# Antibody Fv design against isoleucyl-tRNA synthetase

The target is isoleucyl-tRNA synthetase from Gammaproteobacteria.

Target sequence: MNDDFWDELLKVRGEVNKVIEQARADKKVGGSLEAAVTLYADADLAAKLNALGDELRFVLLTSGANVADYASASADAQQSELLKGLKVALE

Starting Fv, numbered sequentially along each chain: VH: QVQLVESGGGSVQPGRSLRLSCEASGFSVNSGVMHWVRQPPGKGLEWVSSILSSISYRAYADSVKGRFTISRDNARNSLYLQMNSLRLEDTAFYYCAKLADRKGGEFFGFYYWGQGTLVTVSS VL: QSVLTQPPSASGTPGQRVTISCSGSSSNIGYGDAYWYQQLPGTAPKLLIYRSDKRHSGVPDRFSGSRSGTSASLAISGLRSEDEADYYCAAFDLNEVFLVVFGTGTKVTVL

A model of the two together, with the target as the first chain:
Amino acid sequence: MNDDFWDELLKVRGEVNKVIEQARADKKVGGSLEAAVTLYADADLAAKLNALGDELRFVLLTSGANVADYASASADAQQSELLKGLKVALE
Amino acid sequence: QVQLVESGGGSVQPGRSLRLSCEASGFSVNSGVMHWVRQPPGKGLEWVSSILSSISYRAYADSVKGRFTISRDNARNSLYLQMNSLRLEDTAFYYCAKLADRKGGEFFGFYYWGQGTLVTVSS
Amino acid sequence: QSVLTQPPSASGTPGQRVTISCSGSSSNIGYGDAYWYQQLPGTAPKLLIYRSDKRHSGVPDRFSGSRSGTSASLAISGLRSEDEADYYCAAFDLNEVFLVVFGTGTKVTVL
Repeated sequence: MNDDFWDELLKVRGEVNKVIEQARADKKVGGSLEAAVTLYADADLAAKLNALGDELRFVLLTSGANVADYASASADAQQSELLKGLKVALE
Repeated sequence: QVQLVESGGGSVQPGRSLRLSCEASGFSVNSGVMHWVRQPPGKGLEWVSSILSSISYRAYADSVKGRFTISRDNARNSLYLQMNSLRLEDTAFYYCAKLADRKGGEFFGFYYWGQGTLVTVSS
Repeated sequence: QSVLTQPPSASGTPGQRVTISCSGSSSNIGYGDAYWYQQLPGTAPKLLIYRSDKRHSGVPDRFSGSRSGTSASLAISGLRSEDEADYYCAAFDLNEVFLVVFGTGTKVTVL
């Protein structure tokens, strides 16, 4: 993995953290390891996220992490302001 | 049965190098996140380094960045810590540790620890 | 580098309840969870509590954990002489990918 890949992964984690912090503020979860997330990602980003396989949740510090196609995002998925091809939903 | 056995500790002078080994049995070193944790004699635990199995990402404590390198060897089912430019404050027992896998509880924690190997850095 | 702050010692007589605090920050305990390790004299640490309040397999139910805000707590009820050990909290920290921070450690003495 190169530095550009890790920089993008850290941006994804930042966007996931924003969603989880809001859910904690709304008292929907107590901490990140109570949250499982779905990342709706465009093809290029999804390929990078899928390279981590089961270890993606370790990078995100969540109980689970699923990757799905961007176009399939549910209505409650939150559009990332930083990453145009990413929406994040709590499960 | 899961076991982790550390070796390679010893006494060395400051500025020298050592390589620690951790041989795993009962699981593959490539099947999860593995760690090195150290403990100076009579003192507390300090995380040193972690390695992810799916990618080449390696994390290091600030105190060892640029001097220590974590790696694994799938053929020998072993984890390594290459320690260069050793300092007096690197004196410690060094443990390798593994997070539990999904079937043993998919939780972030150091569930399996070795017994440790002592590194002494002294003039 | 961040550390989790624990009292250096705690003590009690057999049968008493002892609690150990672990103070962190929003980037570690406040975001995620806390873990607790027991280290008996001369041995490697053993996992006691994971994800703040869950006992590892084989851990007696007199050990319990909790988390609130940026702090965590370990409680030992019905204190026994075999509980005399060092106790460490731990958490992952968001400042780096897969950064682990340990607590300063608490020596529990049974009087």

All structures and binding effects here come from computation rather than experiment.

## CDR-H3 and the light-chain loops

The first step, heavy-chain R102Y in CDR-H3, makes no appreciable difference to the score. The arginine only grazes target R57, and the tyrosine finds no lasting partner, so little is at stake at this position. Heavy-chain F108 also comes away from target F58 and L61, with no net cost. The starting Fv remains the working design.

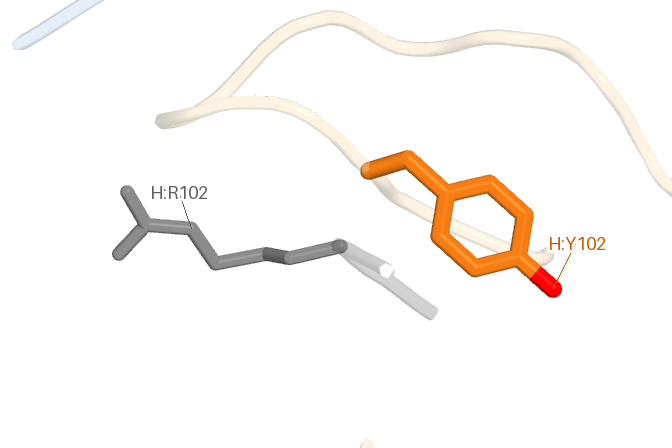
Heavy-chain R102Y is shown with the old binder laid onto the new pose, the old side chain gray and the new one orange; target residues, otherwise blue, are too distant to appear. Here and below, any dashes link polar atoms that lie close in one sampled model; only those that persist from model to model count as bonds in the text.

Light-chain Y31F and V97L together bring a predicted gain. In CDR-L1, the tyrosine's side-chain hydrogen bond to target N17 goes, but the phenylalanine bonds to N17 through its backbone and lies against target R13 and N17. In CDR-L3, the longer leucine keeps the valine's contacts with target W6 and V59 and also reaches L10. Fuller coverage of this hydrophobic patch may help, though the two substitutions are not tested apart. Both enter the working design.

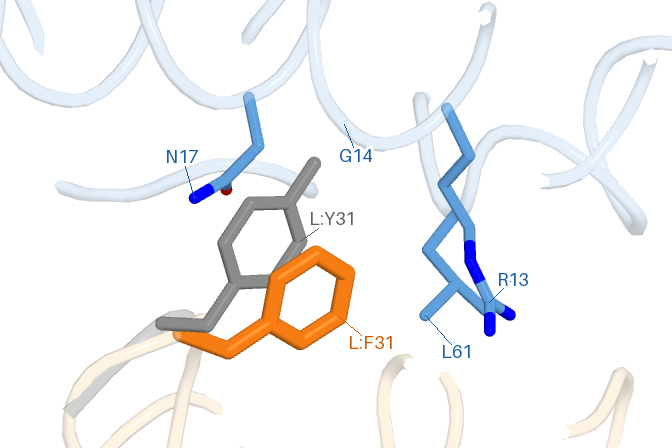
Light-chain Y31F appears with target R13, G14, N17 and L61, the old binder overlaid on the new pose.

With light-chain F98L, the score stays about level. The phenylalanine rests against target F58 and V59, whereas the smaller leucine holds no steady contact. New contacts elsewhere, including heavy-chain I55 against target M1, may offset this. The working design keeps its phenylalanine.

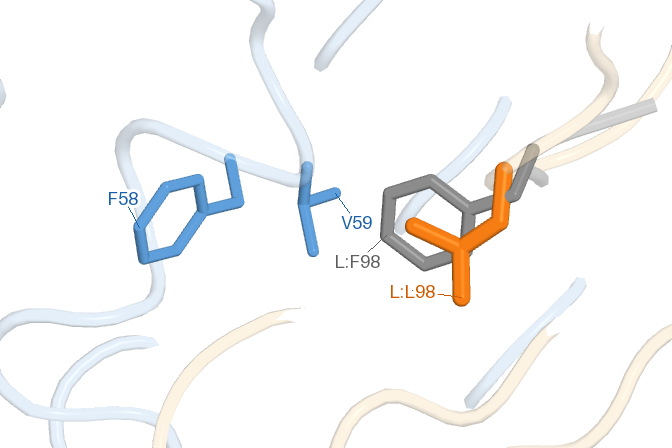
Light-chain F98L is shown beside target F58 and V59.

## Around target F58, L61 and N17

Heavy-chain V33D in CDR-H1 gives a predicted loss. Valine offers a nonpolar surface to the ring of target F58, which aspartate hardly reaches. Hydrogen bonds from heavy-chain G32, S53 and S54 to target E55 are lost too. A carboxylate probably fits poorly here, being costly to strip of water and close to an acidic part of the target. Valine stays.

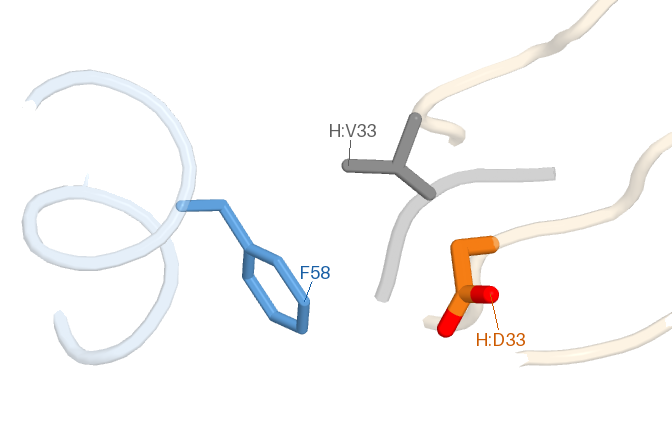
Heavy-chain V33D is shown next to target F58.

Combining heavy-chain G105A with light-chain F31Y and E96D is inferior by the score. The alanine remains peripheral, like the glycine, and the aspartate preserves the backbone hydrogen bond to target R13. The restored tyrosine lies against target N17 and S32 but gives up the packing with R13. Salt bridges from light-chain D33 to target R24 and light-chain R67 to target E21 also disappear. The loss cannot be assigned to one substitution, and none is kept.

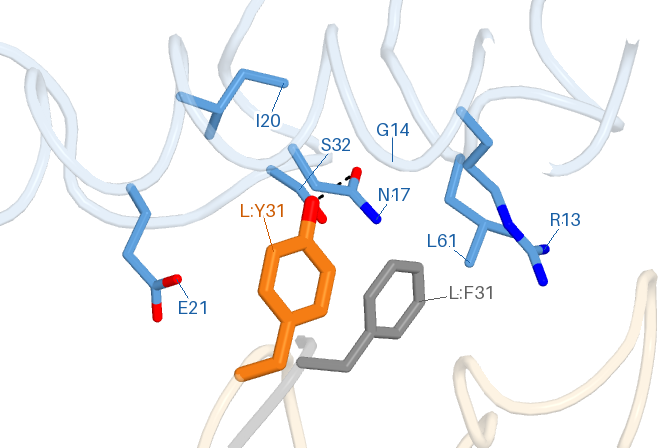
Light-chain F31Y is drawn among target R13, G14, N17, I20, E21, S32 and L61.

Heavy-chain L99V leaves the prediction essentially unchanged. Either side chain only skims target F58. Within CDR-H3, heavy-chain F107 takes over from F108 against that target ring, which looks like an even exchange of aromatic partners. The substitution is not carried forward.

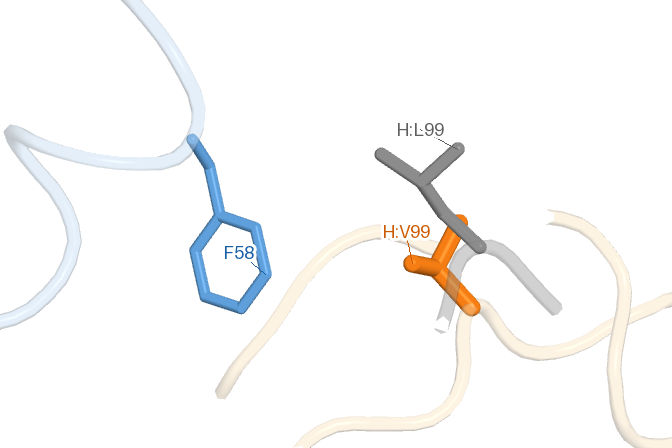
Heavy-chain L99V appears alongside target F58.

Heavy-chain S31I and G105K, made with light-chain S52L, produce neither a clear gain nor a clear loss. All sit at the margin of the interface. The isoleucine brushes target E55 as the serine did, the lysine loses the glycine's faint contacts, and the leucine only just reaches target R24 and G31. The larger side chains add no firm interaction, and the working design stands.

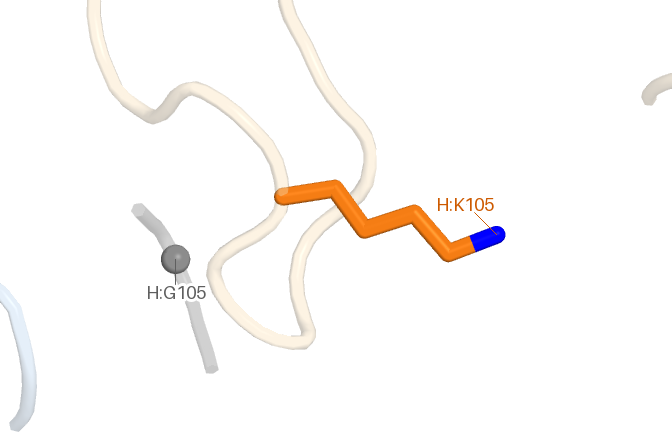
Heavy-chain G105K is shown with the old binder overlaid on the new pose and no target residue near enough to draw.

Pairing heavy-chain R58A with light-chain F92W scores on a par with the working design. Heavy-chain position 58 has no stable target contact in either form. The tryptophan covers target L61 as the phenylalanine does, suggesting that the smaller ring already suffices. Neither substitution is retained.

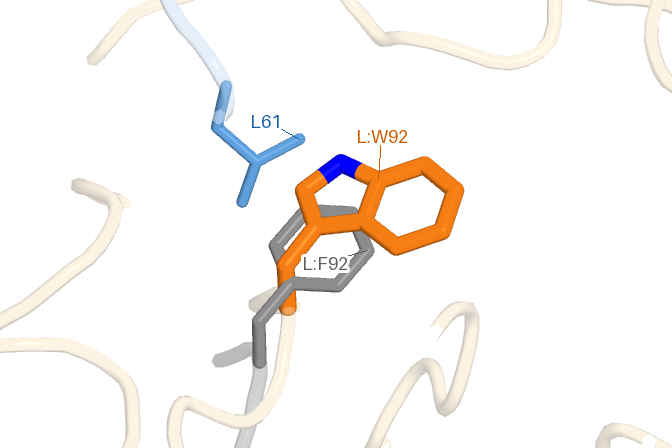
Light-chain F92W is shown against target L61.

## CDR-H2 and the surface around target E55

Heavy-chain S54R with light-chain R51V is also neutral by the score. The new arginine trades the serine's hydrogen bonds to target E55 for a salt bridge with target D54. In CDR-L2, valine still touches target L33 but loses the old arginine's hydrogen bond to that backbone and its salt bridge with target E34. These changes may roughly cancel, and the pair is set aside.

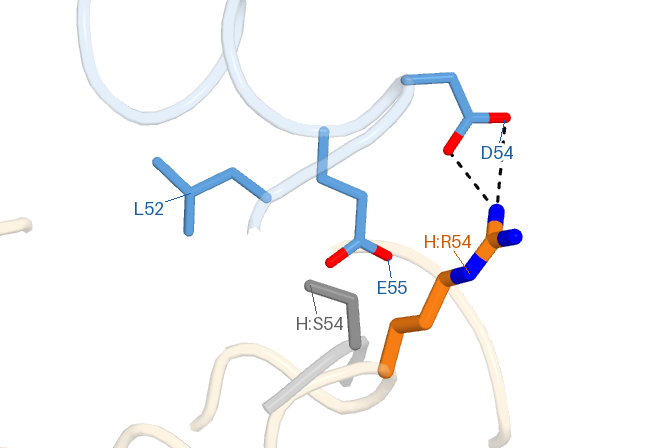
Heavy-chain S54R is drawn with target L52, D54 and E55.

A predicted loss follows from heavy-chain L52A. The leucine lies against target E55, while the short alanine makes no sustained contact. Neighbouring heavy-chain S53 and S54 also lose hydrogen bonding to that glutamate. The leucine's bulk therefore seems both to provide packing and to help seat the loop's polar groups. It remains in the working design.

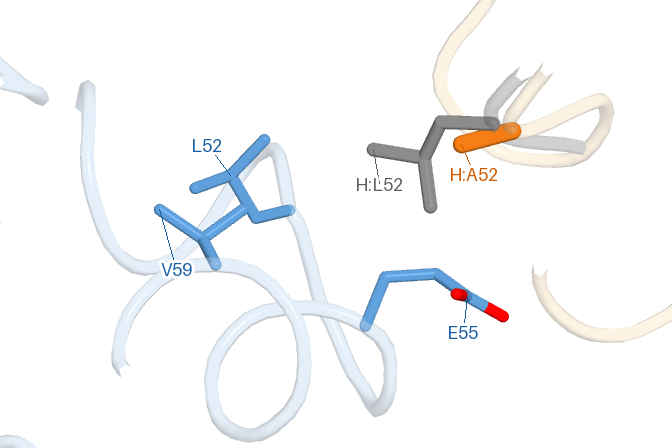
Heavy-chain L52A is shown near target L52, E55 and V59.

## The loops facing target W6, R13 and N17

Heavy-chain Y57G with light-chain G32Y and E96K is superior by the score. The light-chain glycine made only glancing contacts, but tyrosine hydrogen-bonds to target N17 and rests on target L61, a mixed polar and nonpolar site that suits its chemistry. The lysine keeps the backbone bond to target R13 despite the reversed charge.

Removing the heavy-chain tyrosine gives up its packing with target W6, which heavy-chain L52 now meets. Heavy-chain S53 and S54 gain hydrogen bonds to target E55 and the target L52 backbone, respectively. Either region could underlie the predicted gain, and all three substitutions join the working design.

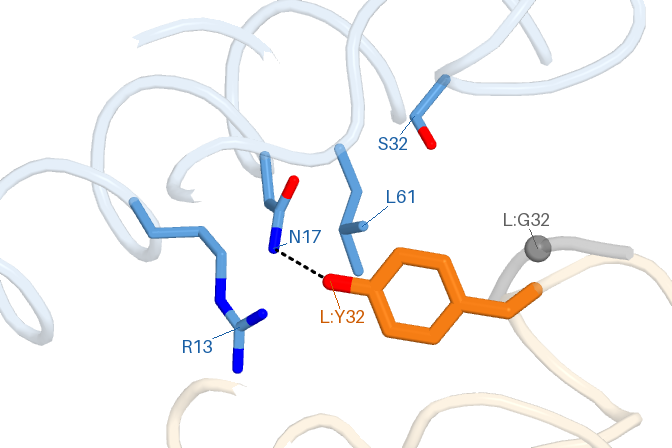
Light-chain G32Y appears with target R13, N17, S32 and L61, the old binder laid onto the new pose.

Heavy-chain S56T and D101Q plus light-chain F98Y cause a large predicted loss. The threonine stays marginal. The glutamine replaces a salt bridge to target R57 with a hydrogen bond and leans on target F58. The tyrosine also lies against F58, leaving the phenylalanine's place at target W6 and V59, and heavy-chain S54 loses its hold on target L52. The missing charge pair or a hydroxyl near a hydrophobic patch could each contribute. None of the three is adopted.

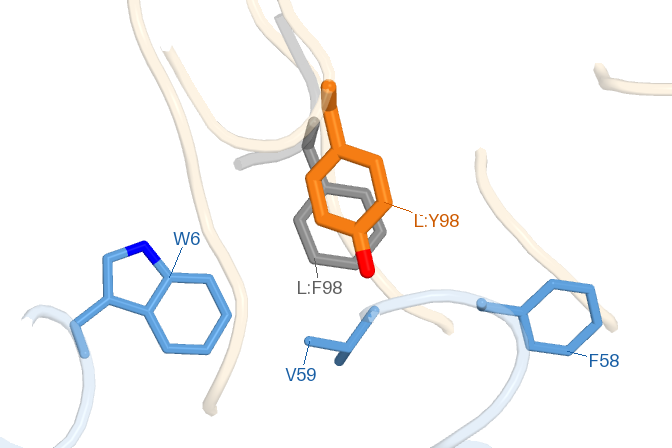
Light-chain F98Y is shown with target W6, F58 and V59.

The variant carrying heavy-chain G105P and Y111L with light-chain F98I is inferior by the score. Neither new heavy-chain residue engages the target steadily, although proline could alter the shape of CDR-H3. The isoleucine retains target W6 but loses V59, and light-chain Y32 no longer hydrogen-bonds to target N17. Since leucine at light-chain position 98 was tolerated in an earlier background, removal of the ring need not be the cause. The working design is unchanged.

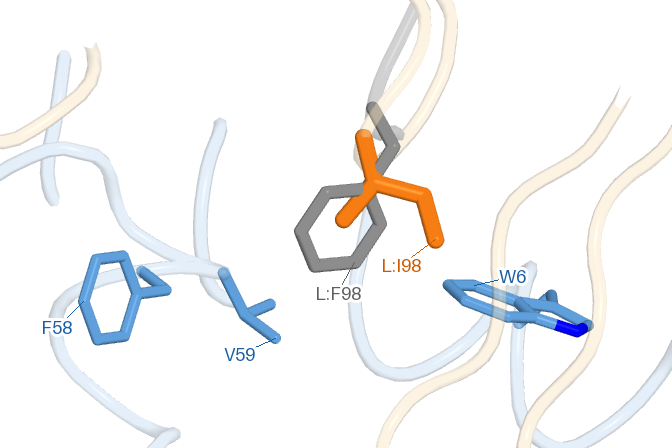
Light-chain F98I is drawn beside target W6, F58 and V59.

On its own, light-chain L94T yields a predicted gain. Both leucine and threonine make only light contact with target L10, R13 and N17, so the local contacts do not explain the result. Farther away, heavy-chain L52 gains packing with target V59 and heavy-chain R58 forms a backbone hydrogen bond to target W6, which may reflect a subtle reseating of the Fv. The threonine is carried forward.

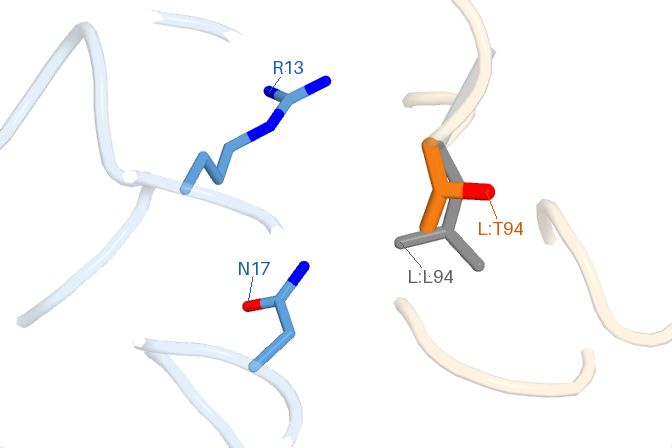
Light-chain L94T is shown near target R13 and N17.

Making heavy-chain G57Y and F108A together with light-chain K96R leads to a predicted loss. The returning tyrosine again meets target W6, but heavy-chain L52 leaves target V59 and heavy-chain S53 loses its hydrogen bonds to target E55. The alanine gives up only a faint touch on target L33, and the arginine preserves the backbone bond to target R13. A less favorable seating of CDR-H2 is plausible, as is an indirect effect of removing the CDR-H3 ring. The combination is dropped.

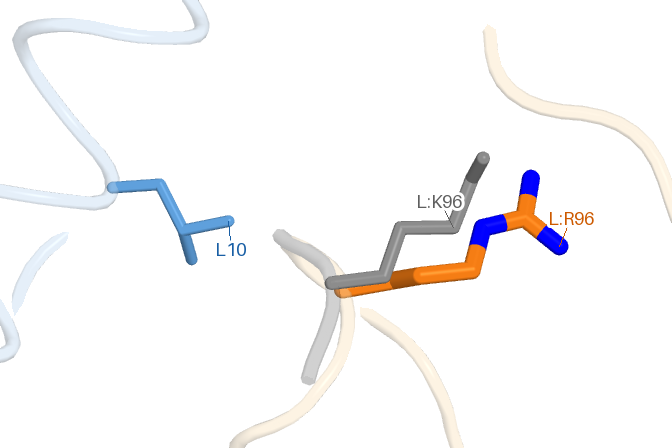
Light-chain K96R appears with target L10.

## CDR-H2 and the light-chain polar contacts

Heavy-chain S54G with light-chain Y32L and D93Q is far inferior by the score. Glycine keeps the backbone hydrogen bond to target E55 but lacks the hydroxyl that bonds to E55 and the target L52 backbone. Leucine still covers target L61 but cannot replace the tyrosine's bond to target N17. The glutamine maintains the backbone bond to target R13. Losing hydroxyl-mediated contacts on both chains is a likely explanation, though their shares are unknown. None of these substitutions is kept.

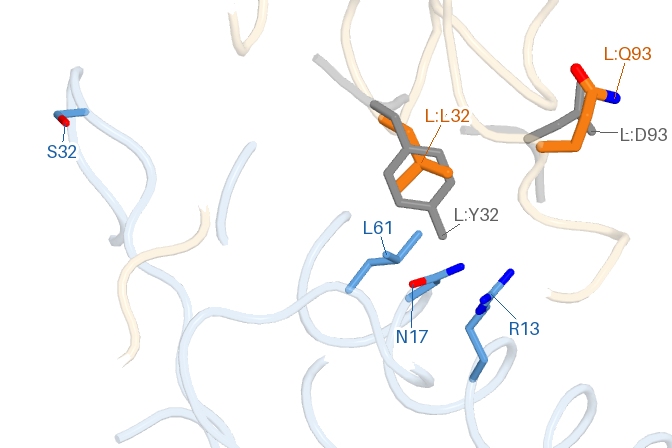
Light-chain Y32L and D93Q are shown with target R13, N17, S32 and L61.

Heavy-chain S56N has no clear effect on the score. Neither serine nor asparagine holds a contact with the target, and the loss of packing between heavy-chain L52 and target V59 carries no evident penalty. The working design retains serine.

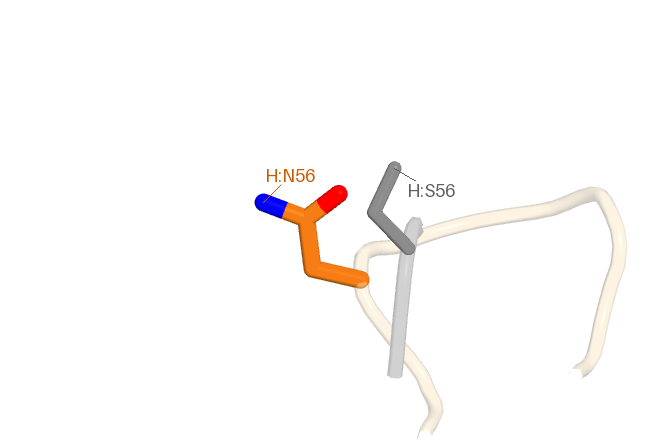
Heavy-chain S56N is shown with the old binder overlaid on the new pose and no target residue within drawing range.

## The whole interface

The best design is the one reached with light-chain L94T. It also carries heavy-chain Y57G and light-chain Y31F, G32Y, E96K and V97L. It is far superior to the starting Fv by the score, and its interface is predicted with confidence.

Final sequence: VH: QVQLVESGGGSVQPGRSLRLSCEASGFSVNSGVMHWVRQPPGKGLEWVSSILSSISGRAYADSVKGRFTISRDNARNSLYLQMNSLRLEDTAFYYCAKLADRKGGEFFGFYYWGQGTLVTVSS VL: QSVLTQPPSASGTPGQRVTISCSGSSSNIGFYDAYWYQQLPGTAPKLLIYRSDKRHSGVPDRFSGSRSGTSASLAISGLRSEDEADYYCAAFDTNKLFLVVFGTGTKVTVL

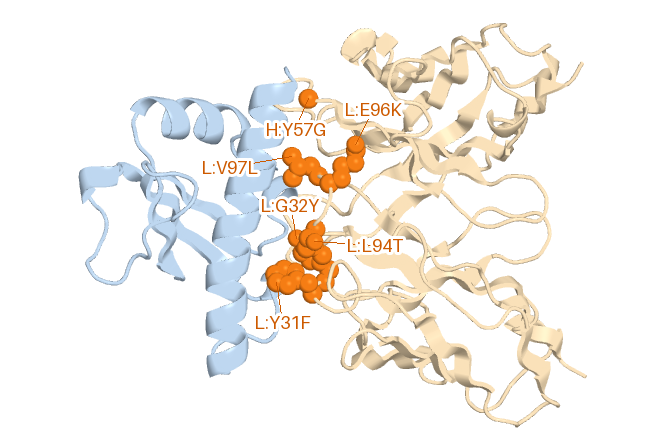
The whole final complex is shown with the target pale blue, the binder pale orange and the side chains that differ from the start as orange spheres.

The predictions favor nonpolar cover for the target surface formed by W6, L9, L10, F58 and V59. Light-chain L97 and F98 supply it together with heavy-chain V33 and L52. The clearest evidence comes from the heavy-chain pair, where single substitutions argue against an acidic residue at position 33 and against shortening position 52.

Around that surface, the predictions favor well-placed hydroxyl groups. Heavy-chain S53 and S54 hydrogen-bond to target E55, while light-chain Y32 bonds to target N17 and joins light-chain F92 against target L61. Target R13 is held through the backbone at light-chain positions 93 and 96, and each position keeps that bond when its own side chain is changed. Threonine is preferred to leucine at light-chain position 94. Glycine at heavy-chain position 57 and light-chain F31, Y32, K96 and L97 are supported only as parts of combinations.

Predicted binding gains nothing evident from the larger side chains tried at peripheral sites such as heavy-chain positions 31, 56 and 105. The combinations most worth avoiding are those with the largest predicted losses: removing the hydroxyls of heavy-chain S54 and light-chain Y32 together, or giving up the salt bridge from heavy-chain D101 to target R57 while adding a hydroxyl to light-chain F98.